The surface this nanobody covers is a strand-rich face of the target, greasy and strongly aromatic across its middle, with polar residues and an acidic one toward its edges. The target is a serine/threonine protein kinase from an unclassified Streptomyces, and the chain shown may be only one domain of it. Every structure, contact and effect on binding described here is inferred by computation, not observed in an experiment.

Target sequence: MRLRRPASTAAAAVAIAAATALAASPAHAAEQWITFSYESPSGGWGYSTVTTGTSLKQLTCDQGTPDGLRTVSHLTMPNGNVHTLHASQGSGKCIDGSYSPMRGTYTLRVCLRNGAYGTDRHCDQNTFQY
Starting nanobody sequence: QVQLQESGGGTVQPGGSLKLSCSAAPEIFSKAYAMGWFRQAPGQEREFVAGIFSKPDFPYYADSVKGRFTISRDNAMNAVYLQMNSVKAEDTAVYYCAALLRKLSWNTAANYDYWGQGTQVTVSS

On the target, the strands supply Gln32, Trp33, Ile34, Phe36, Tyr38, Trp45, Tyr47, Thr49, Leu59, Asp124 and Asn126, while Ala30 and Glu31 sit in loops. The starting binder meets them with three regions. From CDR1, the Tyr33 side chain hydrogen-bonds to the backbone of target Ile34. From CDR2, Phe53, Pro56 and Phe58 cover the greasy middle, and Tyr60 hydrogen-bonds to target Gln32. From CDR3, Lys103 forms a salt bridge with target Asp124, Ser105 and Asn107 hydrogen-bond to the backbone of target Gln32 and Ala30, and Trp106 lies against Gln32.

Each candidate below is compared with the parent sequence, meaning the best design so far. A candidate replaces the parent only if it is predicted to be better.

The first candidate carries F53L, in CDR2. This substitution is expected to hurt, so the parent stays as it is. Binder Phe53 sits against target Ile34 and Phe36, and Leu53 touches the same two residues, so the list of contacts doesn't explain the drop. A plausible reason is that leucine lacks the flat aromatic ring and offers less surface to these greasy neighbors.

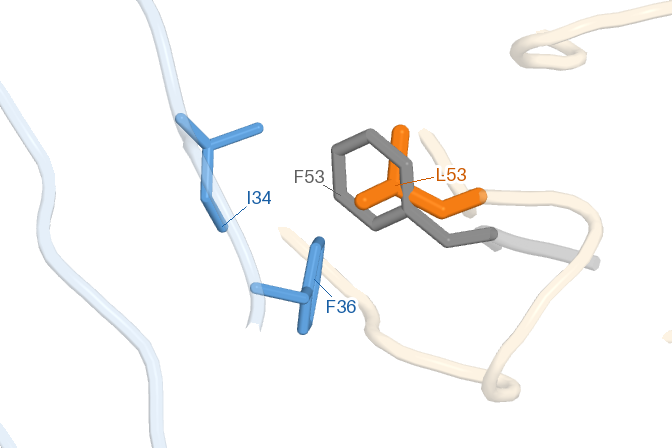
F53L in close-up, with the old side chain in gray, the new one in orange and target residues Ile34 and Phe36 in blue. The close-ups each come from a single predicted structure, whose polar contacts are dashed; a bond that most other predictions lack is treated as absent in the text.

Next comes P56V, also in CDR2. Predicted binding is essentially unchanged, and the parent is kept. Binder Pro56 rests on target Phe36, Tyr38 and Trp45; Val56 keeps Phe36 and Trp45 but gives up Tyr38. Both side chains are small and nonpolar, which probably accounts for the similar result.

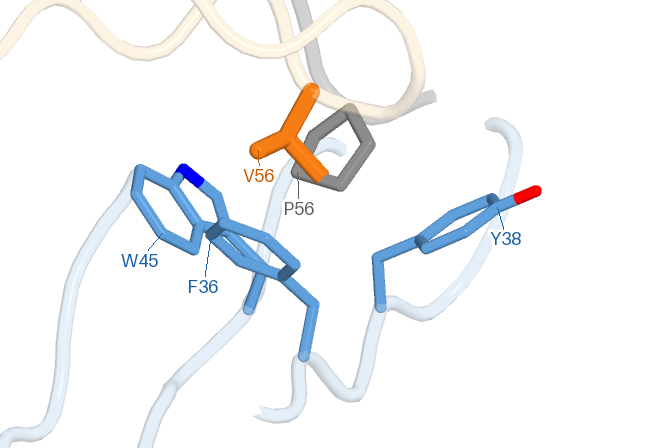
P56V in close-up, with target residues Phe36, Tyr38 and Trp45.

N107D changes a CDR3 residue near the target's Ala30–Gln32 stretch. Predicted binding is reduced, and the parent carries on. The Asn107 side chain hydrogen-bonds to the backbone of target Ala30. Asp107 loses that bond and is left with only a marginal contact to Gln32. The binder also shifts in the model, and the backbone of Lys103 picks up a hydrogen bond to target Asn126. The lost Asn107 bond likely matters, though the shift makes it hard to weigh alone.

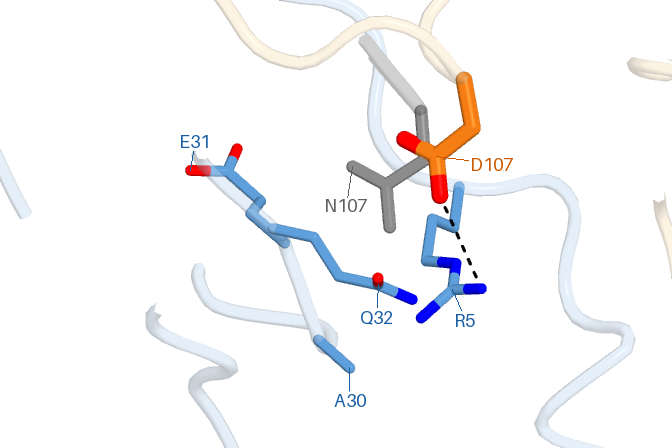
N107D in close-up, with target residues Arg5, Ala30, Glu31 and Gln32.

With F58W, a central CDR2 aromatic becomes a larger one. The substitution is expected to hurt, and the parent is retained. Phe58 touches four target residues: Ile34, Phe36, Trp45 and Tyr47. Trp58 holds on to Trp45 and Tyr47 only. The whole binder moves, again with a new hydrogen bond from the Lys103 backbone to target Asn126. Tryptophan's bulk is probably too much for this spot.

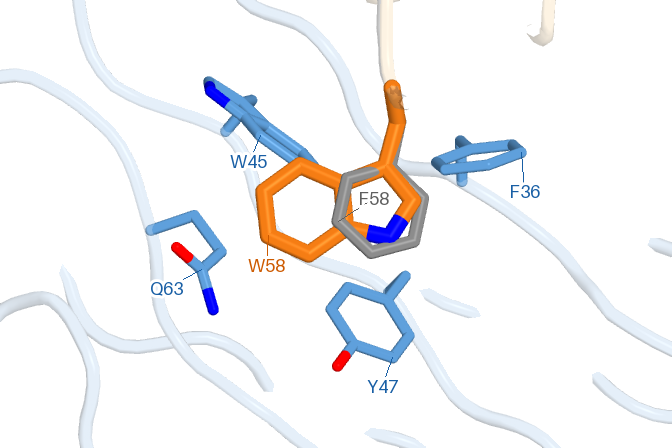
F58W in close-up, the old binder laid onto the new pose, with target residues Phe36, Trp45, Tyr47 and Gln63.

L104F tests a CDR3 position at the margin of the interface. There is no real difference in predicted binding, so the parent stands. Leu104 only grazes target Trp33, and Phe104 does no more than that. A larger aromatic side chain has little to offer if it doesn't gain contact.

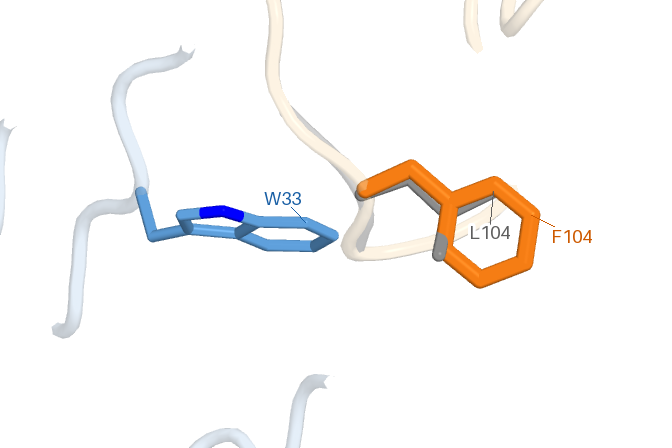
L104F in close-up, with target residue Trp33.

P56M returns to the CDR2 position where valine made no difference. Predicted binding is improved, and this candidate becomes the parent sequence. Met56 keeps the old proline's contacts with target Tyr38 and Trp45 and gives up Phe36, which the neighboring binder residue Lys55 now covers. Methionine's longer nonpolar side chain may simply suit an aromatic surface better, but the contacts alone don't show a clear gain.

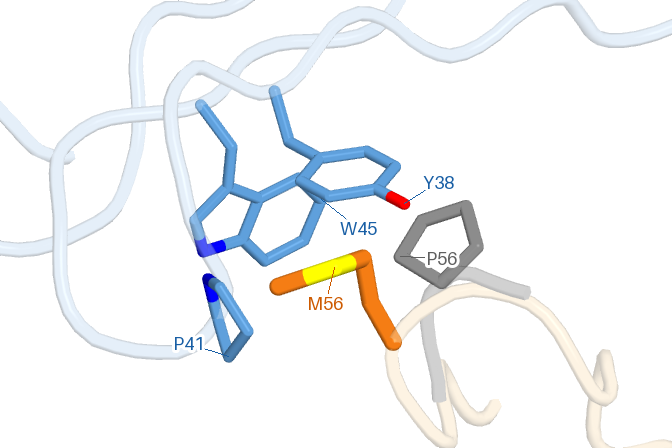
P56M in close-up, the old binder laid onto the new pose, with target residues Tyr38, Pro41 and Trp45.

T108L, in CDR3, leaves predicted binding about where it was, and the parent doesn't change. Thr108 is only marginally in touch with target Glu31, whereas Leu108 lies properly against it. That extra contact seems to buy little, perhaps because a greasy side chain is a poor match for a charged one.

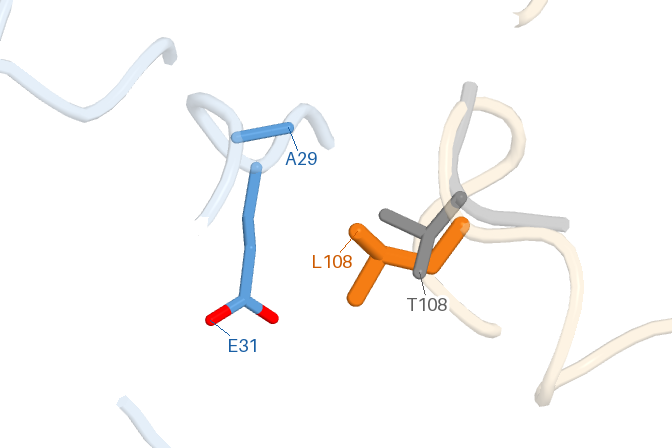
T108L in close-up, with target residues Ala29 and Glu31.

W106F trims a large CDR3 aromatic to a smaller one. The substitution is expected to help, and the result is the new parent. In the previous parent, Trp106 already touches target Gln32, Trp33 and Ile34. Phe106 keeps all three and adds a backbone-to-backbone hydrogen bond with Gln32. Next door, binder Asn107 now contacts Glu31 and Gln32 and its side chain hydrogen-bonds to the Gln32 backbone, while Lys103 loses its contact with Asn126. The smaller ring may let this loop settle more closely while staying aromatic.

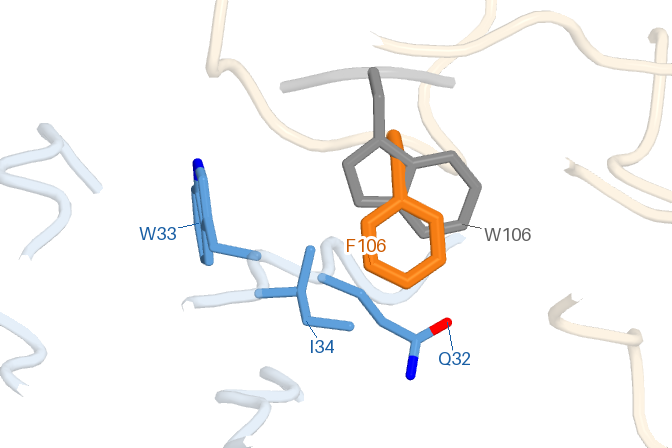
W106F in close-up, with target residues Gln32, Trp33 and Ile34.

The next candidate combines F53T and Y60W, both in CDR2. Predicted binding is greatly reduced, and the parent is untouched. Phe53 covers target Ile34 and Phe36; Thr53 keeps only Phe36. Tyr60 hydrogen-bonds to target Gln32 and lies on Thr49, but Trp60 here has just a faint contact with Gln32. Elsewhere, Phe58 loses Trp45 and Asn107 loses its side-chain bond to Gln32. A new salt bridge from Lys55 to target Asp124 evidently doesn't compensate. Small, polar threonine is a weak replacement on a greasy patch, but the pair can't tell us how the damage divides.

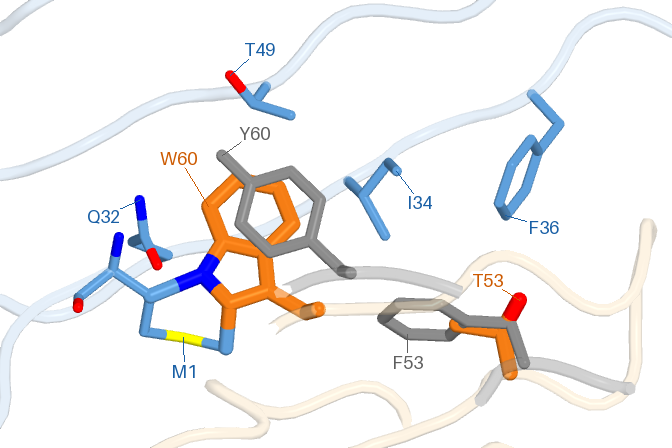
F53T and Y60W in close-up, with target residues Met1, Gln32, Ile34, Phe36 and Thr49.

Y33R puts a positive charge in CDR1. It is expected to hurt, and the parent remains in place. The Tyr33 side chain hydrogen-bonds to the backbone of target Ile34, whereas Arg33 loses that bond and just reaches Asn126. The binder shifts as well: Met56 trades target Tyr38 for Glu39, and Phe58 lets go of Ile34. Swapping an aromatic side chain for a charged one beside Ile34 is a likely part of the problem.

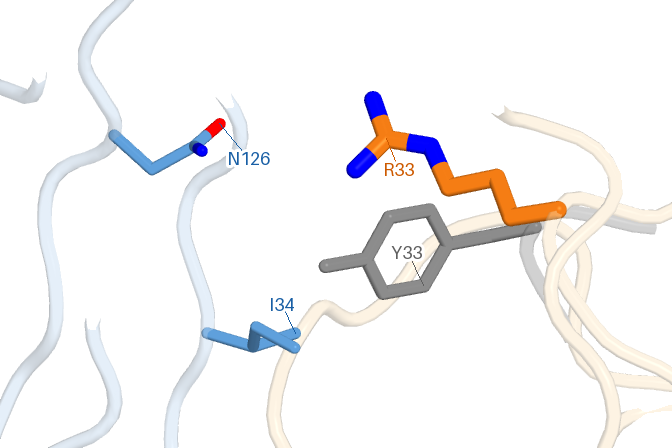
Y33R in close-up, with target residues Ile34 and Asn126.

F58L and Y60W come together in CDR2. Predicted binding is improved, and the pair is carried forward into the new parent. Leu58 gives up the phenylalanine's contact with target Ile34 but keeps Phe36, Trp45 and Tyr47. Trp60 retains Tyr60's hydrogen bond to Gln32 and its contact with Thr49, and adds Tyr47. Binder Tyr33 also now touches Ile34. A smaller residue at 58 beside a larger one at 60 may be a good division of space, but neither substitution is tested alone here, so the credit stays with the pair.

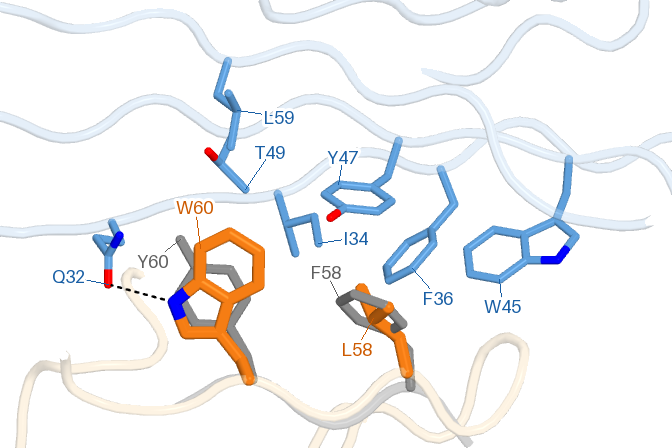
F58L and Y60W in close-up, with target residues Gln32, Ile34, Phe36, Trp45, Tyr47, Thr49 and Leu59.

F53L and N107R are tried together, one in CDR2 and one in CDR3. The combination is expected to hurt badly, leaving the parent as it was. Leu53 again touches the same target residues as Phe53, Ile34 and Phe36. Arg107 gains Ala30, and keeps Glu31, Gln32 and a hydrogen bond to Gln32, but it loses the side-chain bond to the Gln32 backbone. Trp60 also drops its hydrogen bond to Gln32, and Leu58 its contact with Trp45. F53L is already unfavorable by itself in an earlier parent; how much N107R adds is unknown.

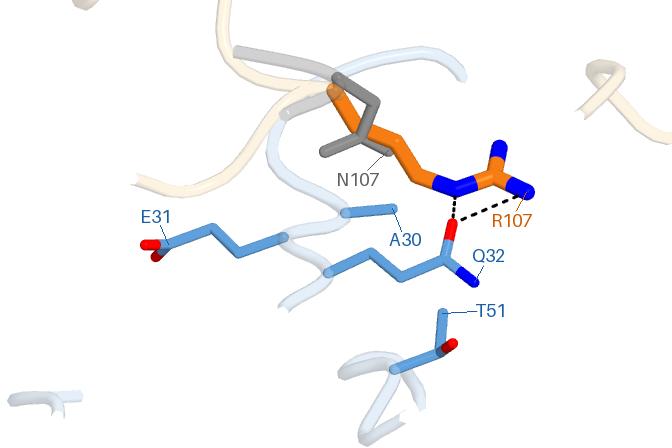
N107R in close-up, with target residues Ala30, Glu31, Gln32 and Thr51.

F106V swaps the CDR3 ring for a small branched side chain. Predicted binding falls sharply, so the parent holds. Val106 keeps the backbone-to-backbone hydrogen bond with target Gln32 but loses the side-chain contacts with Gln32, Trp33 and Ile34. The pose shifts, and Asn107 loses its side-chain bond to Gln32. Valine is probably too small to fill the space the ring occupies.

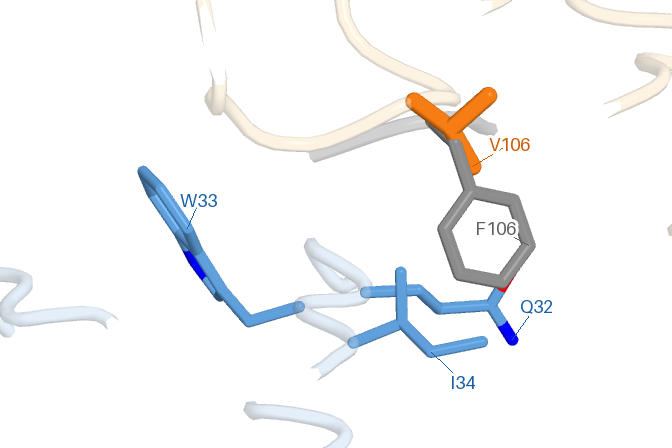
F106V in close-up, with target residues Gln32, Trp33 and Ile34.

The next candidate pairs M56F in CDR2 with L104Y in CDR3. Predicted binding is unchanged overall, and the parent is kept. Phe56 holds Met56's contacts with target Tyr38 and Trp45 and adds Pro41. Tyr104 remains peripheral, still brushing Trp33 but no longer Gln32. The pair alone can't show whether two small effects cancel.

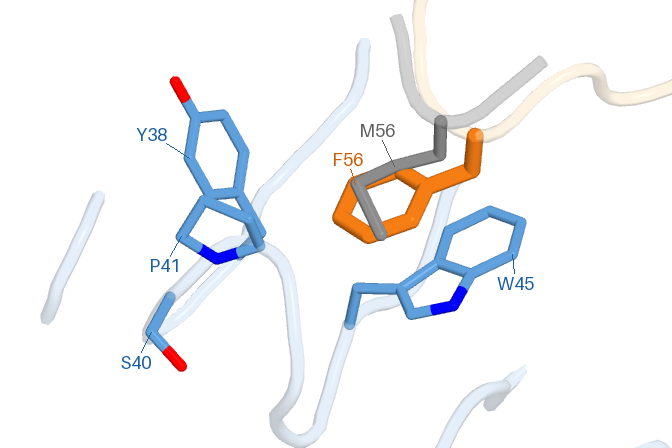
M56F in close-up, with target residues Tyr38, Ser40, Pro41 and Trp45.

M56F on its own gives the same verdict: predicted binding is about level with the parent, which stays. Phe56 again keeps Tyr38 and Trp45 and gains Pro41 on the target. One large nonpolar side chain seems to do as well as another here, and the added contact brings no visible benefit.

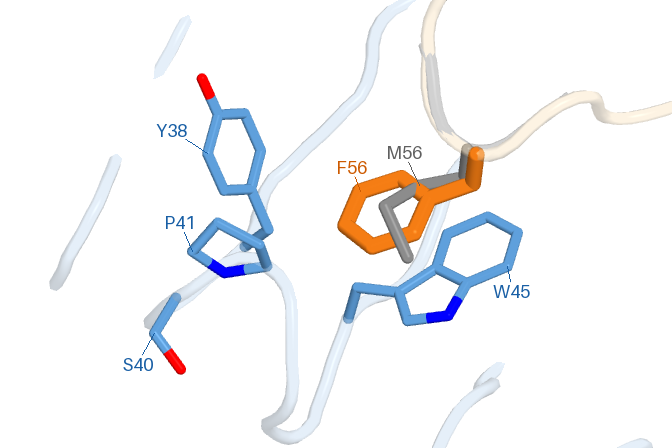
M56F in close-up, the old binder laid onto the new pose, with target residues Tyr38, Ser40, Pro41 and Trp45.

F106L keeps position 106 greasy but removes the ring. A large loss in predicted binding follows, and the parent is retained. Leu106 loses the backbone-to-backbone bond with target Gln32 and its contacts with Trp33 and Ile34, keeping only a slight touch on Gln32. Nearby, Tyr33 loses Ile34, Trp60 loses Tyr47 and Asn107 loses Glu31. Set beside the valine result, this suggests that being nonpolar isn't enough at 106, and that the aromatic ring matters.

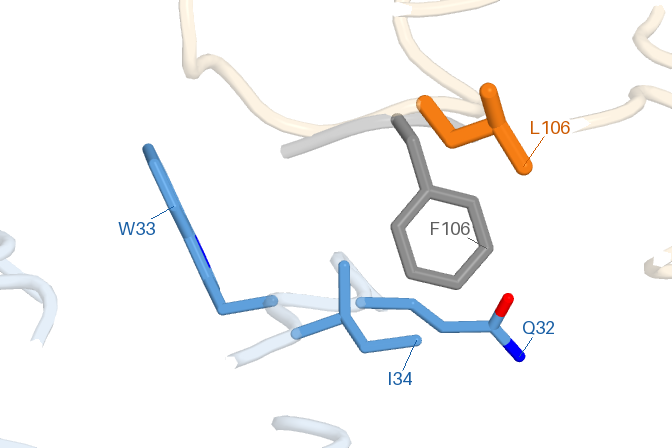
F106L in close-up, with target residues Gln32, Trp33 and Ile34.

K103V removes a positive charge from CDR3. Predicted binding is reduced, and the parent doesn't move. Lys103 forms a salt bridge with target Asp124; Val103 can't, and rests against Asn126 instead. Leu104 gains contact with Trp33, which doesn't appear to make up for it. Losing the charge that pairs with Asp124 is the likely reason.

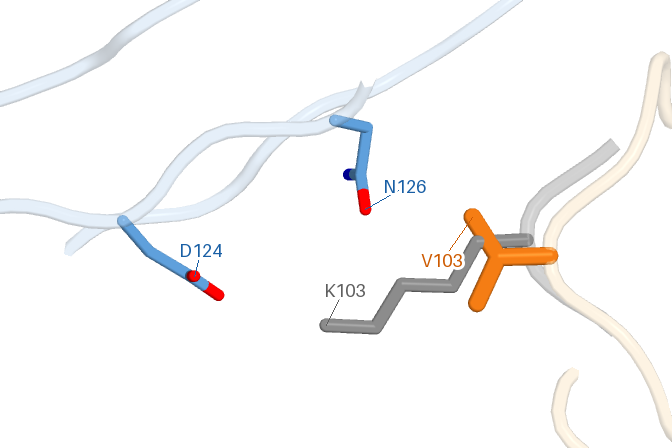
K103V in close-up, with target residues Asp124 and Asn126.

M56T and L58Y change two CDR2 neighbors at once. Predicted binding is about the same, and the parent is kept. Thr56 gives up target Tyr38 for Phe36 and stays on Trp45, while Tyr58 touches the same three residues as Leu58: Phe36, Trp45 and Tyr47. Lys55 gains a salt bridge with Asp124, but Tyr33 loses Ile34. These changes may offset one another; the pair doesn't reveal what each does alone.

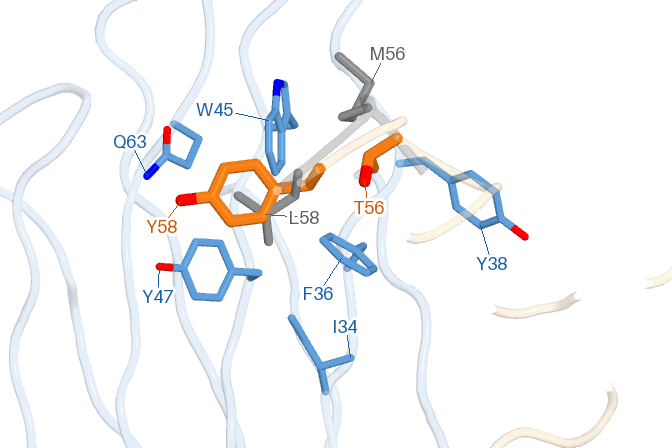
M56T and L58Y in close-up, with target residues Ile34, Phe36, Tyr38, Trp45, Tyr47 and Gln63.

The overall best is therefore the parent that carries P56M, W106F, F58L and Y60W, and its predicted binding is far better than that of the starting nanobody.

Final nanobody sequence: QVQLQESGGGTVQPGGSLKLSCSAAPEIFSKAYAMGWFRQAPGQEREFVAGIFSKMDLPWYADSVKGRFTISRDNAMNAVYLQMNSVKAEDTAVYYCAALLRKLSFNTAANYDYWGQGTQVTVSS

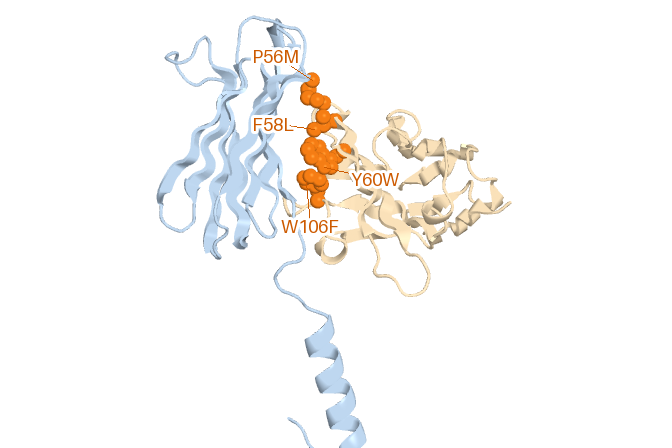
The whole final complex, target in pale blue and binder in pale orange, with the side chains that differ from the start as orange spheres.

What does this target want from a binder? The predictions favor an aromatic side chain at 106, lying over target Gln32, Trp33 and Ile34. Phenylalanine is preferred to tryptophan, and valine and leucine both cost a great deal. They also favor phenylalanine at 53 against Ile34 and Phe36: leucine is worse alone, and threonine appears only in a pair that does far worse.

The polar anchors are worth protecting. Tyr33 reaches the Ile34 backbone, and arginine there is unfavorable. Lys103 pairs with Asp124, and valine loses that charge match. Asn107 bonds to the target's backbone near Gln32; aspartate is worse, while arginine is tested only alongside the unfavorable F53L. Ser105 also bonds to the Gln32 backbone, but no substitution tests it.

Over the aromatic patch around Tyr38, Trp45 and Tyr47, position 56 does well with a sizable nonpolar residue. Methionine beats proline and phenylalanine matches methionine, whereas threonine holds level only in a pair. At 58, tryptophan looks too big; leucine works together with Trp60, and tyrosine is tolerated together with Thr56. Trp60 itself depends on its company, appearing in both a better pair and a much worse one. Positions 104 and 108 sit at the margin, and the substitutions tried there offer no clear gain.

The things to avoid, then, are removing the ring at 106, shrinking Phe53, overfilling 58, and giving up the charge at 103 or the hydrogen-bonding side chains at 33 and 107.